Designing a nanobody against archaeal Pcc1

The target is the archaeal transcription factor Pcc1: MITCTLEISENVGELYKVFLSEKLQSDRASCRMTKGRTLKFEIEAKDPVSMRAFTNSILRIIETHEKISRVK

The starting nanobody, numbered sequentially along its chain: EVQLVESGGGLVQAGESLRLSCAASGSVLFGSPMGWYRQPPGKQREGVAAIRGIDNTEYAESVKGRFAISKANAKNTVYLQMNSLRPEDTAVYYCKVRFLGEDYWGQGTQVTVSS

Backbone model:
């Protein structure tokens, strides 16, 4: 089992709402998202491929939100 | 920490339906195994239904075809649709989630099915 923690310190409230509406699902990884001073993702996966895929999904959603926010 | 609160229990007649809800708070869970368990009067707690990942569901043989588990991530909620209820389905129903080797349980909701 592999674990990973991602913390995001900017746009926490906005990103929290984005992730509530996104279809962030995986058959091979699980995640606990907690909103506080930061937006924290605690991730567990059975192997490195699954971890990479799940973390990449998180980062891709953040990148898309940043692009949309800049267009405003 | 994850906090789980079940609702939707009650008293119904055999053949009727109920939908149980399990609302998670404190943290939002993605992909974590979640399930429903029940404890009939005078018996040990037993598994009823589980969901993991996107749509990987499992059911106890006694409820297959009558119960359906589903998940709504936007509401951080897991549901158990219980159709064609029988008196033997009478139990306290518990929601459970497992994450990082720990089990989190709700406080339970009573379901009573009369003849």

All structures and binding effects here are predictions from modelled interfaces, not measurements.

1. Q: In the binder's CDR1, Leu29 rests against target Arg32; in CDR2, Asp55 has no lasting contact. Is predicted binding enhanced by mutating leucine 29 to phenylalanine and aspartate 55 to asparagine? A: Yes, greatly, and this becomes the baseline. Phe29 still meets Arg32, perhaps offering it a broader surface, while Asn55 stays unengaged. Binder Ile54 gains contact with target Ser26, and binder Asn56 hydrogen-bonds to target Asp27. Neither mutation can be credited alone.

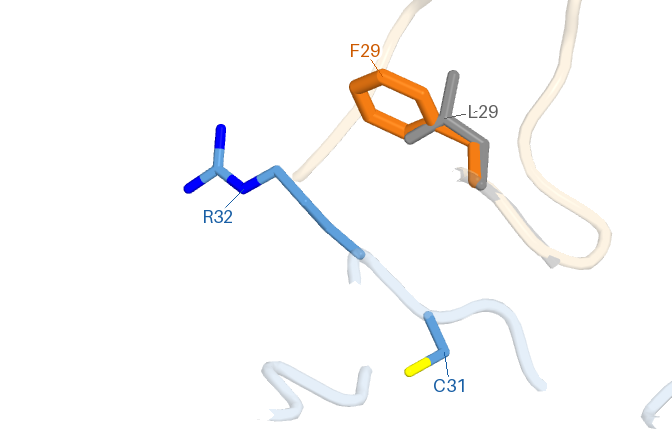
Leucine 29 to phenylalanine beside target Cys31 and Arg32, with the old side chain gray, the new one orange and target residues blue. The close-ups each come from a single predicted structure, whose polar contacts are dashed; the text goes by what most predictions agree on, which may be fewer bonds.

2. Q: Binder Gly31 grazes target Ser26, Ala29 and Ser30, and Tyr104 in CDR3 hydrogen-bonds to target Arg32. Changing glycine 31 to proline and tyrosine 104 to leucine gives a better predicted binder than the baseline: agree or disagree? A: Disagree; it scores worse. Pro31 reaches target Gln25 and Ser26, but leucine cannot replace the tyrosine's hydrogen bond, and binder Phe30 loses packing against target Cys31. Either loss may matter.

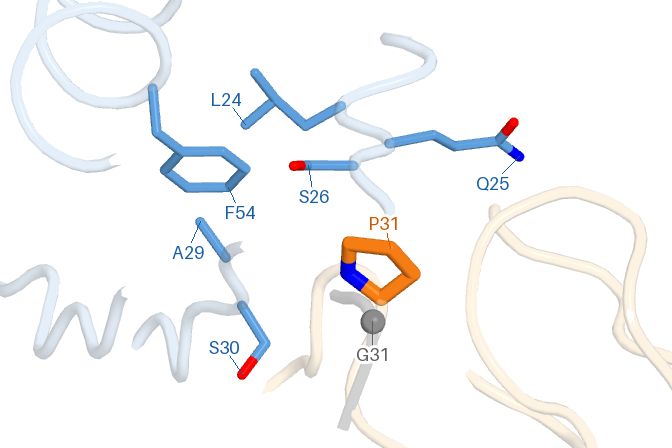
Glycine 31 to proline, with target Leu24, Gln25, Ser26, Ala29 and Ser30.

3. Q: Binder Ile54 lies along the target's Gln25–Asp27 loop, which Gly31 only skims. With glycine 31 to threonine and isoleucine 54 to asparagine, is modelled binding tighter or looser? A: Neither; it roughly matches the baseline, which stays. Thr31 nestles against target Leu24 through Ser26 and hydrogen-bonds to the Ala29 backbone, while Asn54 touches only Asp27. Gain and loss may cancel.

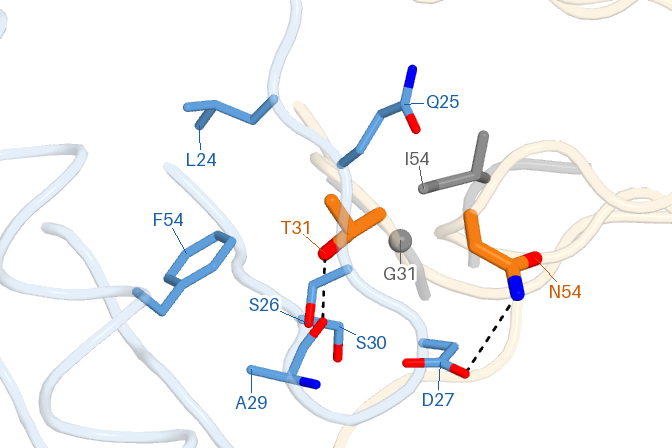
Glycine 31 to threonine and isoleucine 54 to asparagine, with target Leu24 through Asp27, Ala29 and Ser30.

4. Q: Binder Phe30 sits against target Leu24, Cys31 and Met33, pairing backbones with Cys31. Would you keep or drop phenylalanine 30 to aspartate? A: Drop it; predicted binding suffers badly. No reliable bound arrangement emerges, probably because a short, charged side chain is a poor substitute for a ring in this hydrophobic patch.

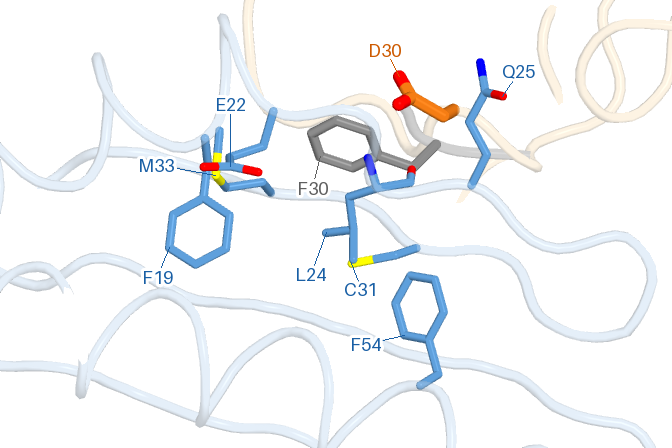
Phenylalanine 30 to aspartate, laid onto the earlier design's pose, with target Phe19, Leu24, Cys31 and Met33.

5. Q: Binder Phe29 leans on target Arg32, and binder Ser32 brushes target Ser30 and Cys31. Is computed binding up, down or flat after phenylalanine 29 to aspartate and serine 32 to leucine? A: Down. Asp29 forms a salt bridge with Arg32 and Leu32 meets target Ser30, but hydrogen bonds from binder Tyr104 to Arg32 and binder Ser27 to target Thr34 disappear. An exposed salt bridge may not repay such rearrangement.

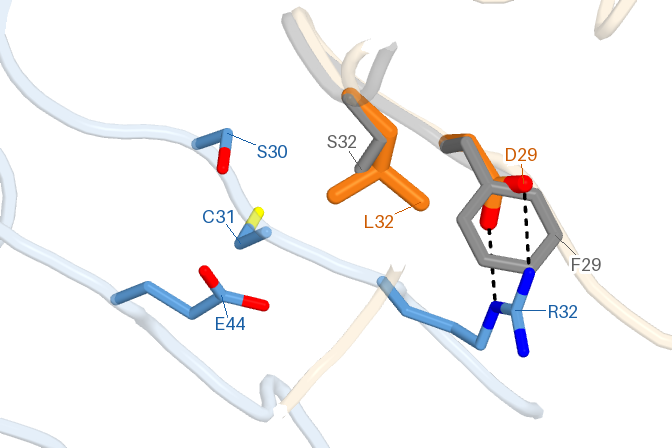
Phenylalanine 29 to aspartate and serine 32 to leucine, with target Ser30, Cys31, Arg32 and Glu44.

6. Q: Binder Gly31 lies near target Ser26, and Leu100 in CDR3 contacts target Glu44. Do glycine 31 to arginine and leucine 100 to isoleucine enhance predicted binding? A: No, it is sharply diminished. Arg31 forms a salt bridge with target Asp27, and Ile100 meets target Thr3 and Glu44. However, binder Ile54 loses its packing on Asp27 and Asn56 its hydrogen bond, suggesting that the long arginine crowds out CDR2.

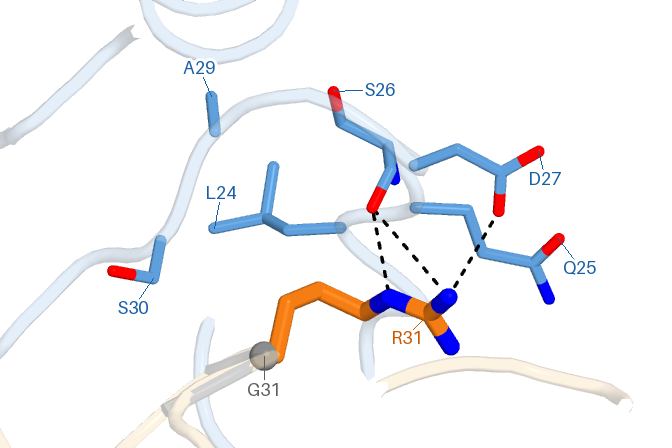
Glycine 31 to arginine, with target Ser26, Asp27, Ala29 and Ser30.

7. Q: Binder Gly31 has no side chain to offer target Ser26 or Ala29, while binder Asn56 hydrogen-bonds to target Asp27. Glycine 31 to asparagine with asparagine 56 to lysine improves predicted binding: agree or disagree? A: Agree, and both mutations enter the baseline. Asn31 hydrogen-bonds to the backbone of target Leu24, Ser26 and Ala29, whereas Lys56 only grazes Asp27. The compact amide seems well matched to this loop, though the trial does not isolate it.

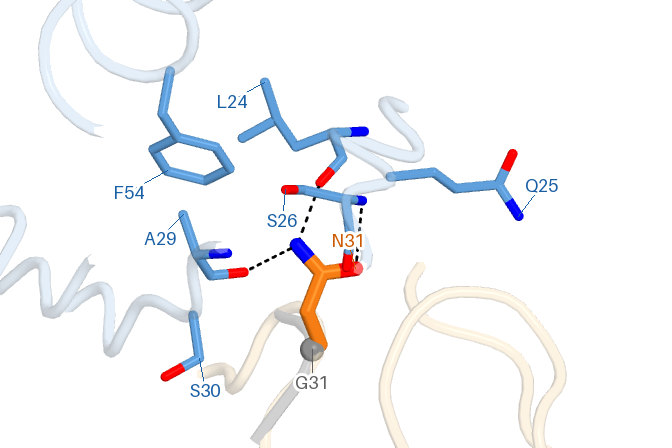
Glycine 31 to asparagine, with target Leu24, Gln25, Ser26, Ala29 and Ser30.

8. Q: Binder Phe29 contacts target Arg32, and Phe99 in CDR3 spans the target's strands at Ser30 through Arg32, Glu42 and Glu44. Is modelled binding tighter or looser with phenylalanine 29 to leucine and phenylalanine 99 to tyrosine? A: Looser than the baseline. Leu29 retains Arg32. Tyr99 hydrogen-bonds to the Glu42 backbone but leaves Ser30, Cys31 and Glu44, and binder Tyr104 releases Arg32. The hydroxyl may draw the ring out of place.

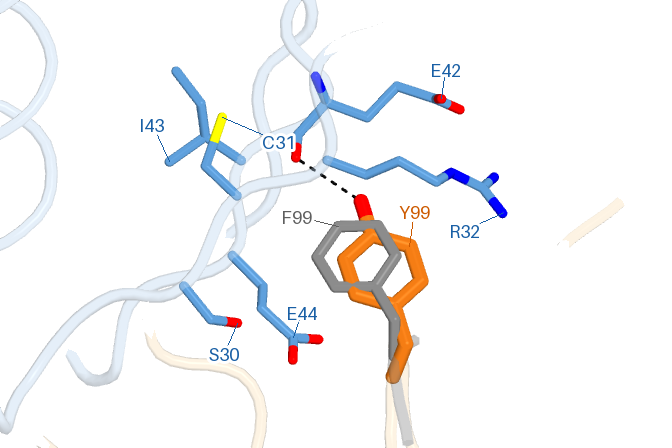
Phenylalanine 99 to tyrosine, with target Ser30 through Arg32 and Glu42 through Glu44.

9. Q: Binder Asn31 bonds to the target's loop backbone, and Phe99 covers the neighbouring strands. Would you keep or drop asparagine 31 to leucine with phenylalanine 99 to leucine? A: Drop them; predicted binding falls steeply. The model cannot settle on a trustworthy complex. Leucine's side chain cannot make the asparagine's hydrogen bonds, a plausible cause, but Leu99 may contribute.

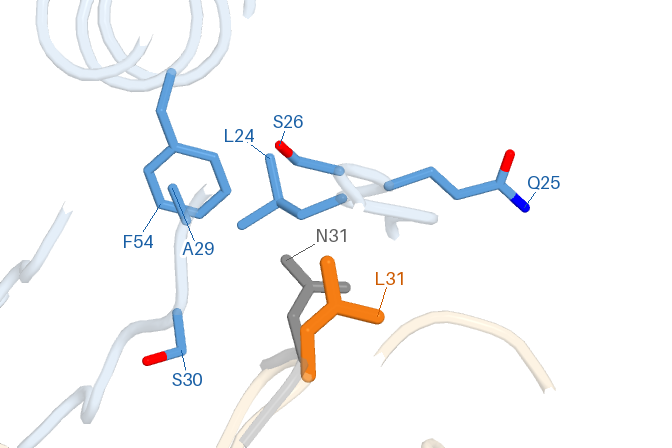
Asparagine 31 to leucine, with target Leu24, Ser26, Ala29 and Ser30.

10. Q: Binder Phe99 lies across target Ser30 through Arg32, Glu42 and Glu44. Up, down or flat: computed binding after phenylalanine 99 to methionine? A: Up, giving a new baseline. Met99 keeps those contacts except Glu42, which binder Leu100 takes over, and also reaches target Ile43. A flexible chain probably follows the strands more closely than a rigid ring.

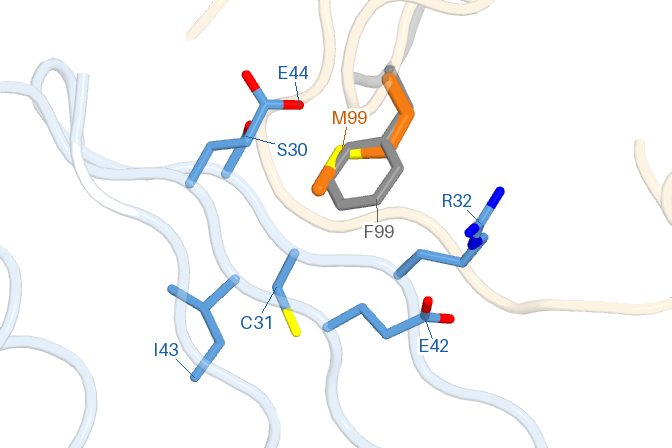
Phenylalanine 99 to methionine, with target Ser30 through Arg32 and Glu42 through Glu44.

11. Q: Binder Phe30 contacts target Lys23, Leu24, Cys31 and Met33, and Gly53 in CDR2 skims target Ser26 and Asp27. Is predicted binding enhanced by phenylalanine 30 to valine and glycine 53 to arginine? A: No, it is greatly diminished. Val30 falls short of Lys23 and Met33. Arg53 forms a salt bridge with target Glu44, but binder Asn31 and Ile54 lose hydrogen bonds to the target's loop. An underfilled patch and a crowded loop could both be responsible.

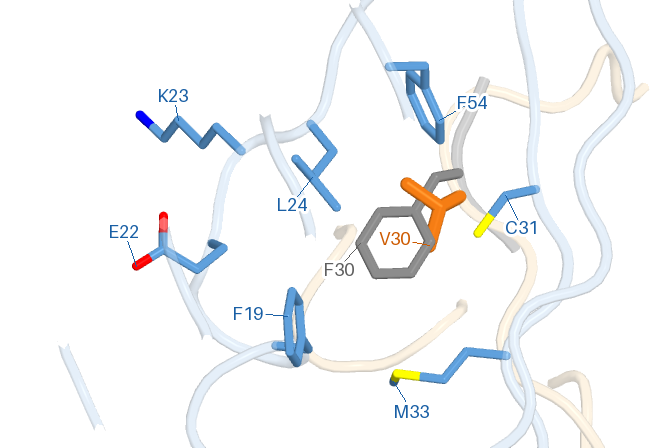
Phenylalanine 30 to valine, with target Lys23, Leu24, Cys31 and Met33.

12. Q: Binder Phe29 rests on target Arg32, while Ile54 follows target Gln25 through Asp27, its backbone hydrogen-bonded to Asp27. Phenylalanine 29 to leucine with isoleucine 54 to leucine makes a better predicted binder: agree or disagree? A: Disagree; it is far worse than the baseline. Leu29 still meets Arg32, but Leu54 keeps only Gln25 and loses the hydrogen bond. Side-chain branching may matter here, as may the missing ring at 29.

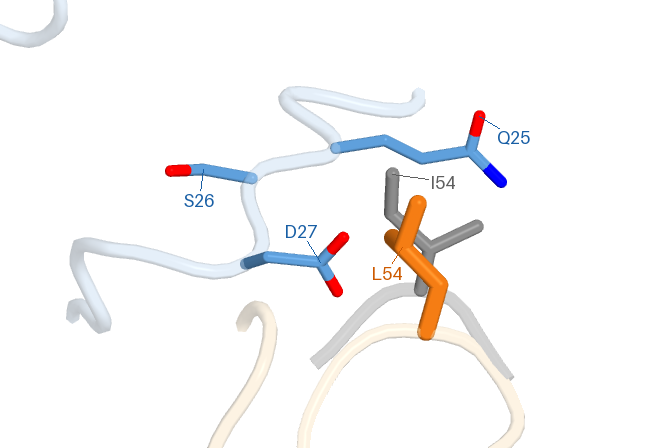
Isoleucine 54 to leucine, with target Gln25, Ser26 and Asp27.

13. Q: Binder Ser32 brushes target Ser30 and Cys31; Leu100 meets target Thr3, Glu42 and Glu44, with a backbone hydrogen bond to Glu44. Is modelled binding tighter or looser after serine 32 to alanine and leucine 100 to isoleucine? A: Neither; it is about equal, so the baseline stands. Ala32 remains peripheral, and Ile100 loses only Thr3. This apparent tolerance points to Arg31 as the likelier problem in trial 6.

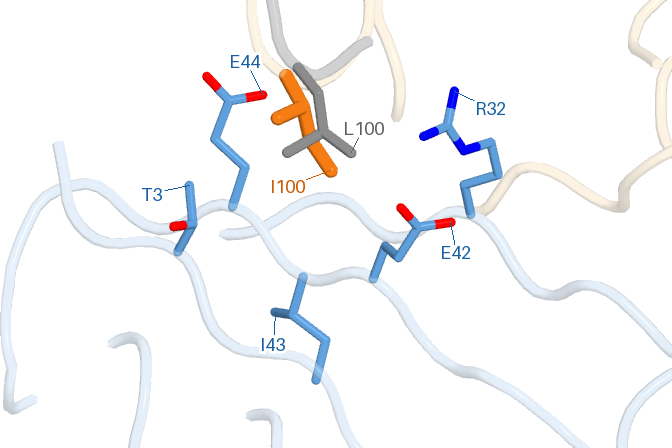
Leucine 100 to isoleucine, with target Thr3, Glu42 and Glu44.

14. Q: Binder Ser27 touches target Arg32 and hydrogen-bonds to Thr34, while Phe30 fills the patch by target Leu24 and Met33. Would you keep or drop serine 27 to arginine with phenylalanine 30 to leucine? A: Drop them; predicted binding suffers heavily. With no dependable placement, the cause is uncertain: Leu30 may be too small, or Arg27 may repel Arg32.

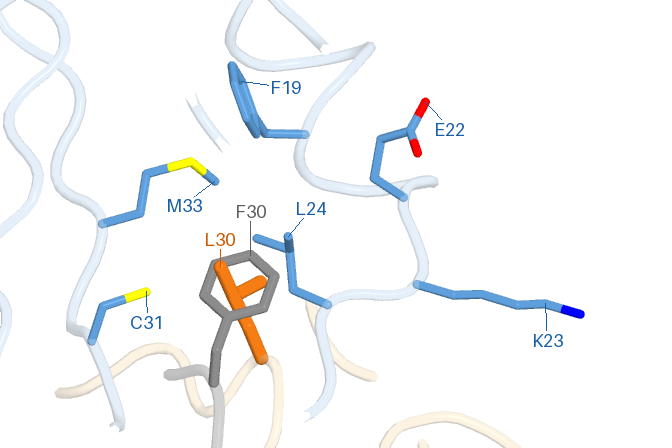
Phenylalanine 30 to leucine, with target Lys23, Leu24, Cys31 and Met33.

15. Q: Binder Phe30 contacts target Lys23, Leu24, Cys31 and Met33, and Asn31 bonds to the target's loop backbone. Is computed binding up, down or flat after phenylalanine 30 to tyrosine and asparagine 31 to leucine? A: Far down. Tyr30 keeps most contacts and hydrogen-bonds to the backbone of target Phe19. Leu31 fits against the loop but makes none of the asparagine's hydrogen bonds. As in trial 9, that is a likely cost, though tyrosine may share the blame.

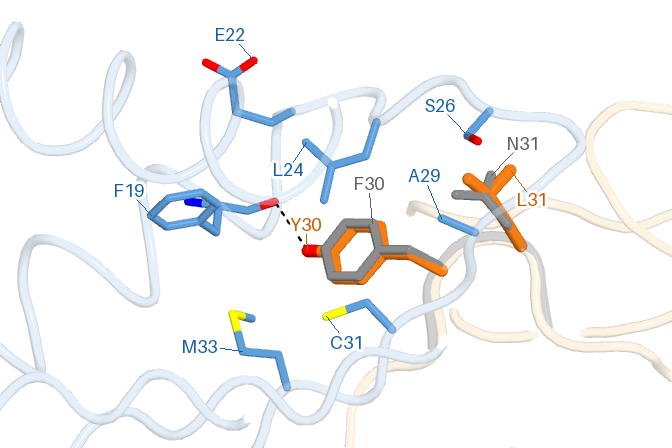
Phenylalanine 30 to tyrosine and asparagine 31 to leucine, with target Phe19, Leu24, Ser26, Ala29, Cys31 and Met33.

16. Q: Binder Gly26 in CDR1 grazes target Thr34, and Phe29 lies against target Arg32. Do glycine 26 to methionine and phenylalanine 29 to valine enhance predicted binding? A: No, it is much diminished, and the baseline stays. Met26 gains no contact, and Val29 leaves Arg32, merely brushing target Cys31. Valine is probably too short, and replacing glycine may also strain CDR1.

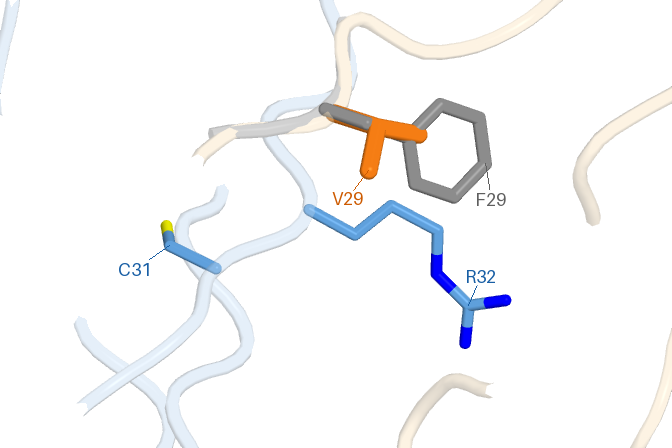
Phenylalanine 29 to valine, with target Cys31 and Arg32.

The best design comes from trial 10. It carries Phe29, Asn31, Asn55, Lys56 and Met99, has a confidently modelled interface, and is predicted to bind far better than the starting nanobody.

Its sequence: EVQLVESGGGLVQAGESLRLSCAASGSVFFNSPMGWYRQPPGKQREGVAAIRGINKTEYAESVKGRFAISKANAKNTVYLQMNSLRPEDTAVYYCKVRMLGEDYWGQGTQVTVSS

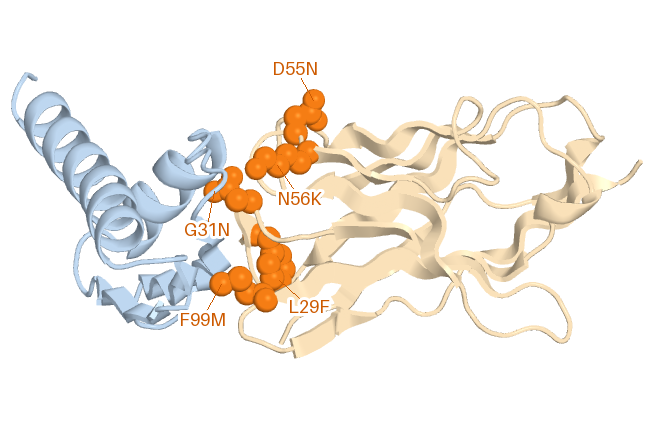
The final complex, with the target pale blue, the binder pale orange and side chains that differ from the start as orange spheres.

What does Pcc1 want from a binder? The predictions favor a CDR1 that pairs backbones with the target's Cys31–Met33 strand, with binder Val28 and Phe30 covering the hydrophobic surface around target Leu20, Leu24 and Met33. They favor phenylalanine at 29 against target Arg32, supported by hydrogen bonds from binder Tyr104 to that arginine and binder Ser27 to target Thr34. The target's Leu24–Ala29 stretch appears to suit a compact hydrogen-bonding asparagine at binder position 31, with Ile54 alongside. In CDR3, the predictions favor flexible methionine at 99 and accept leucine or isoleucine at 100.

They argue against replacing Phe30, especially with aspartate, against shrinking Phe29, and against leucine at 31 or 54, although most of this evidence comes from paired mutations. They also discourage adding charges just to make salt bridges: every variant that gains one gives up existing contacts and is predicted to bind worse.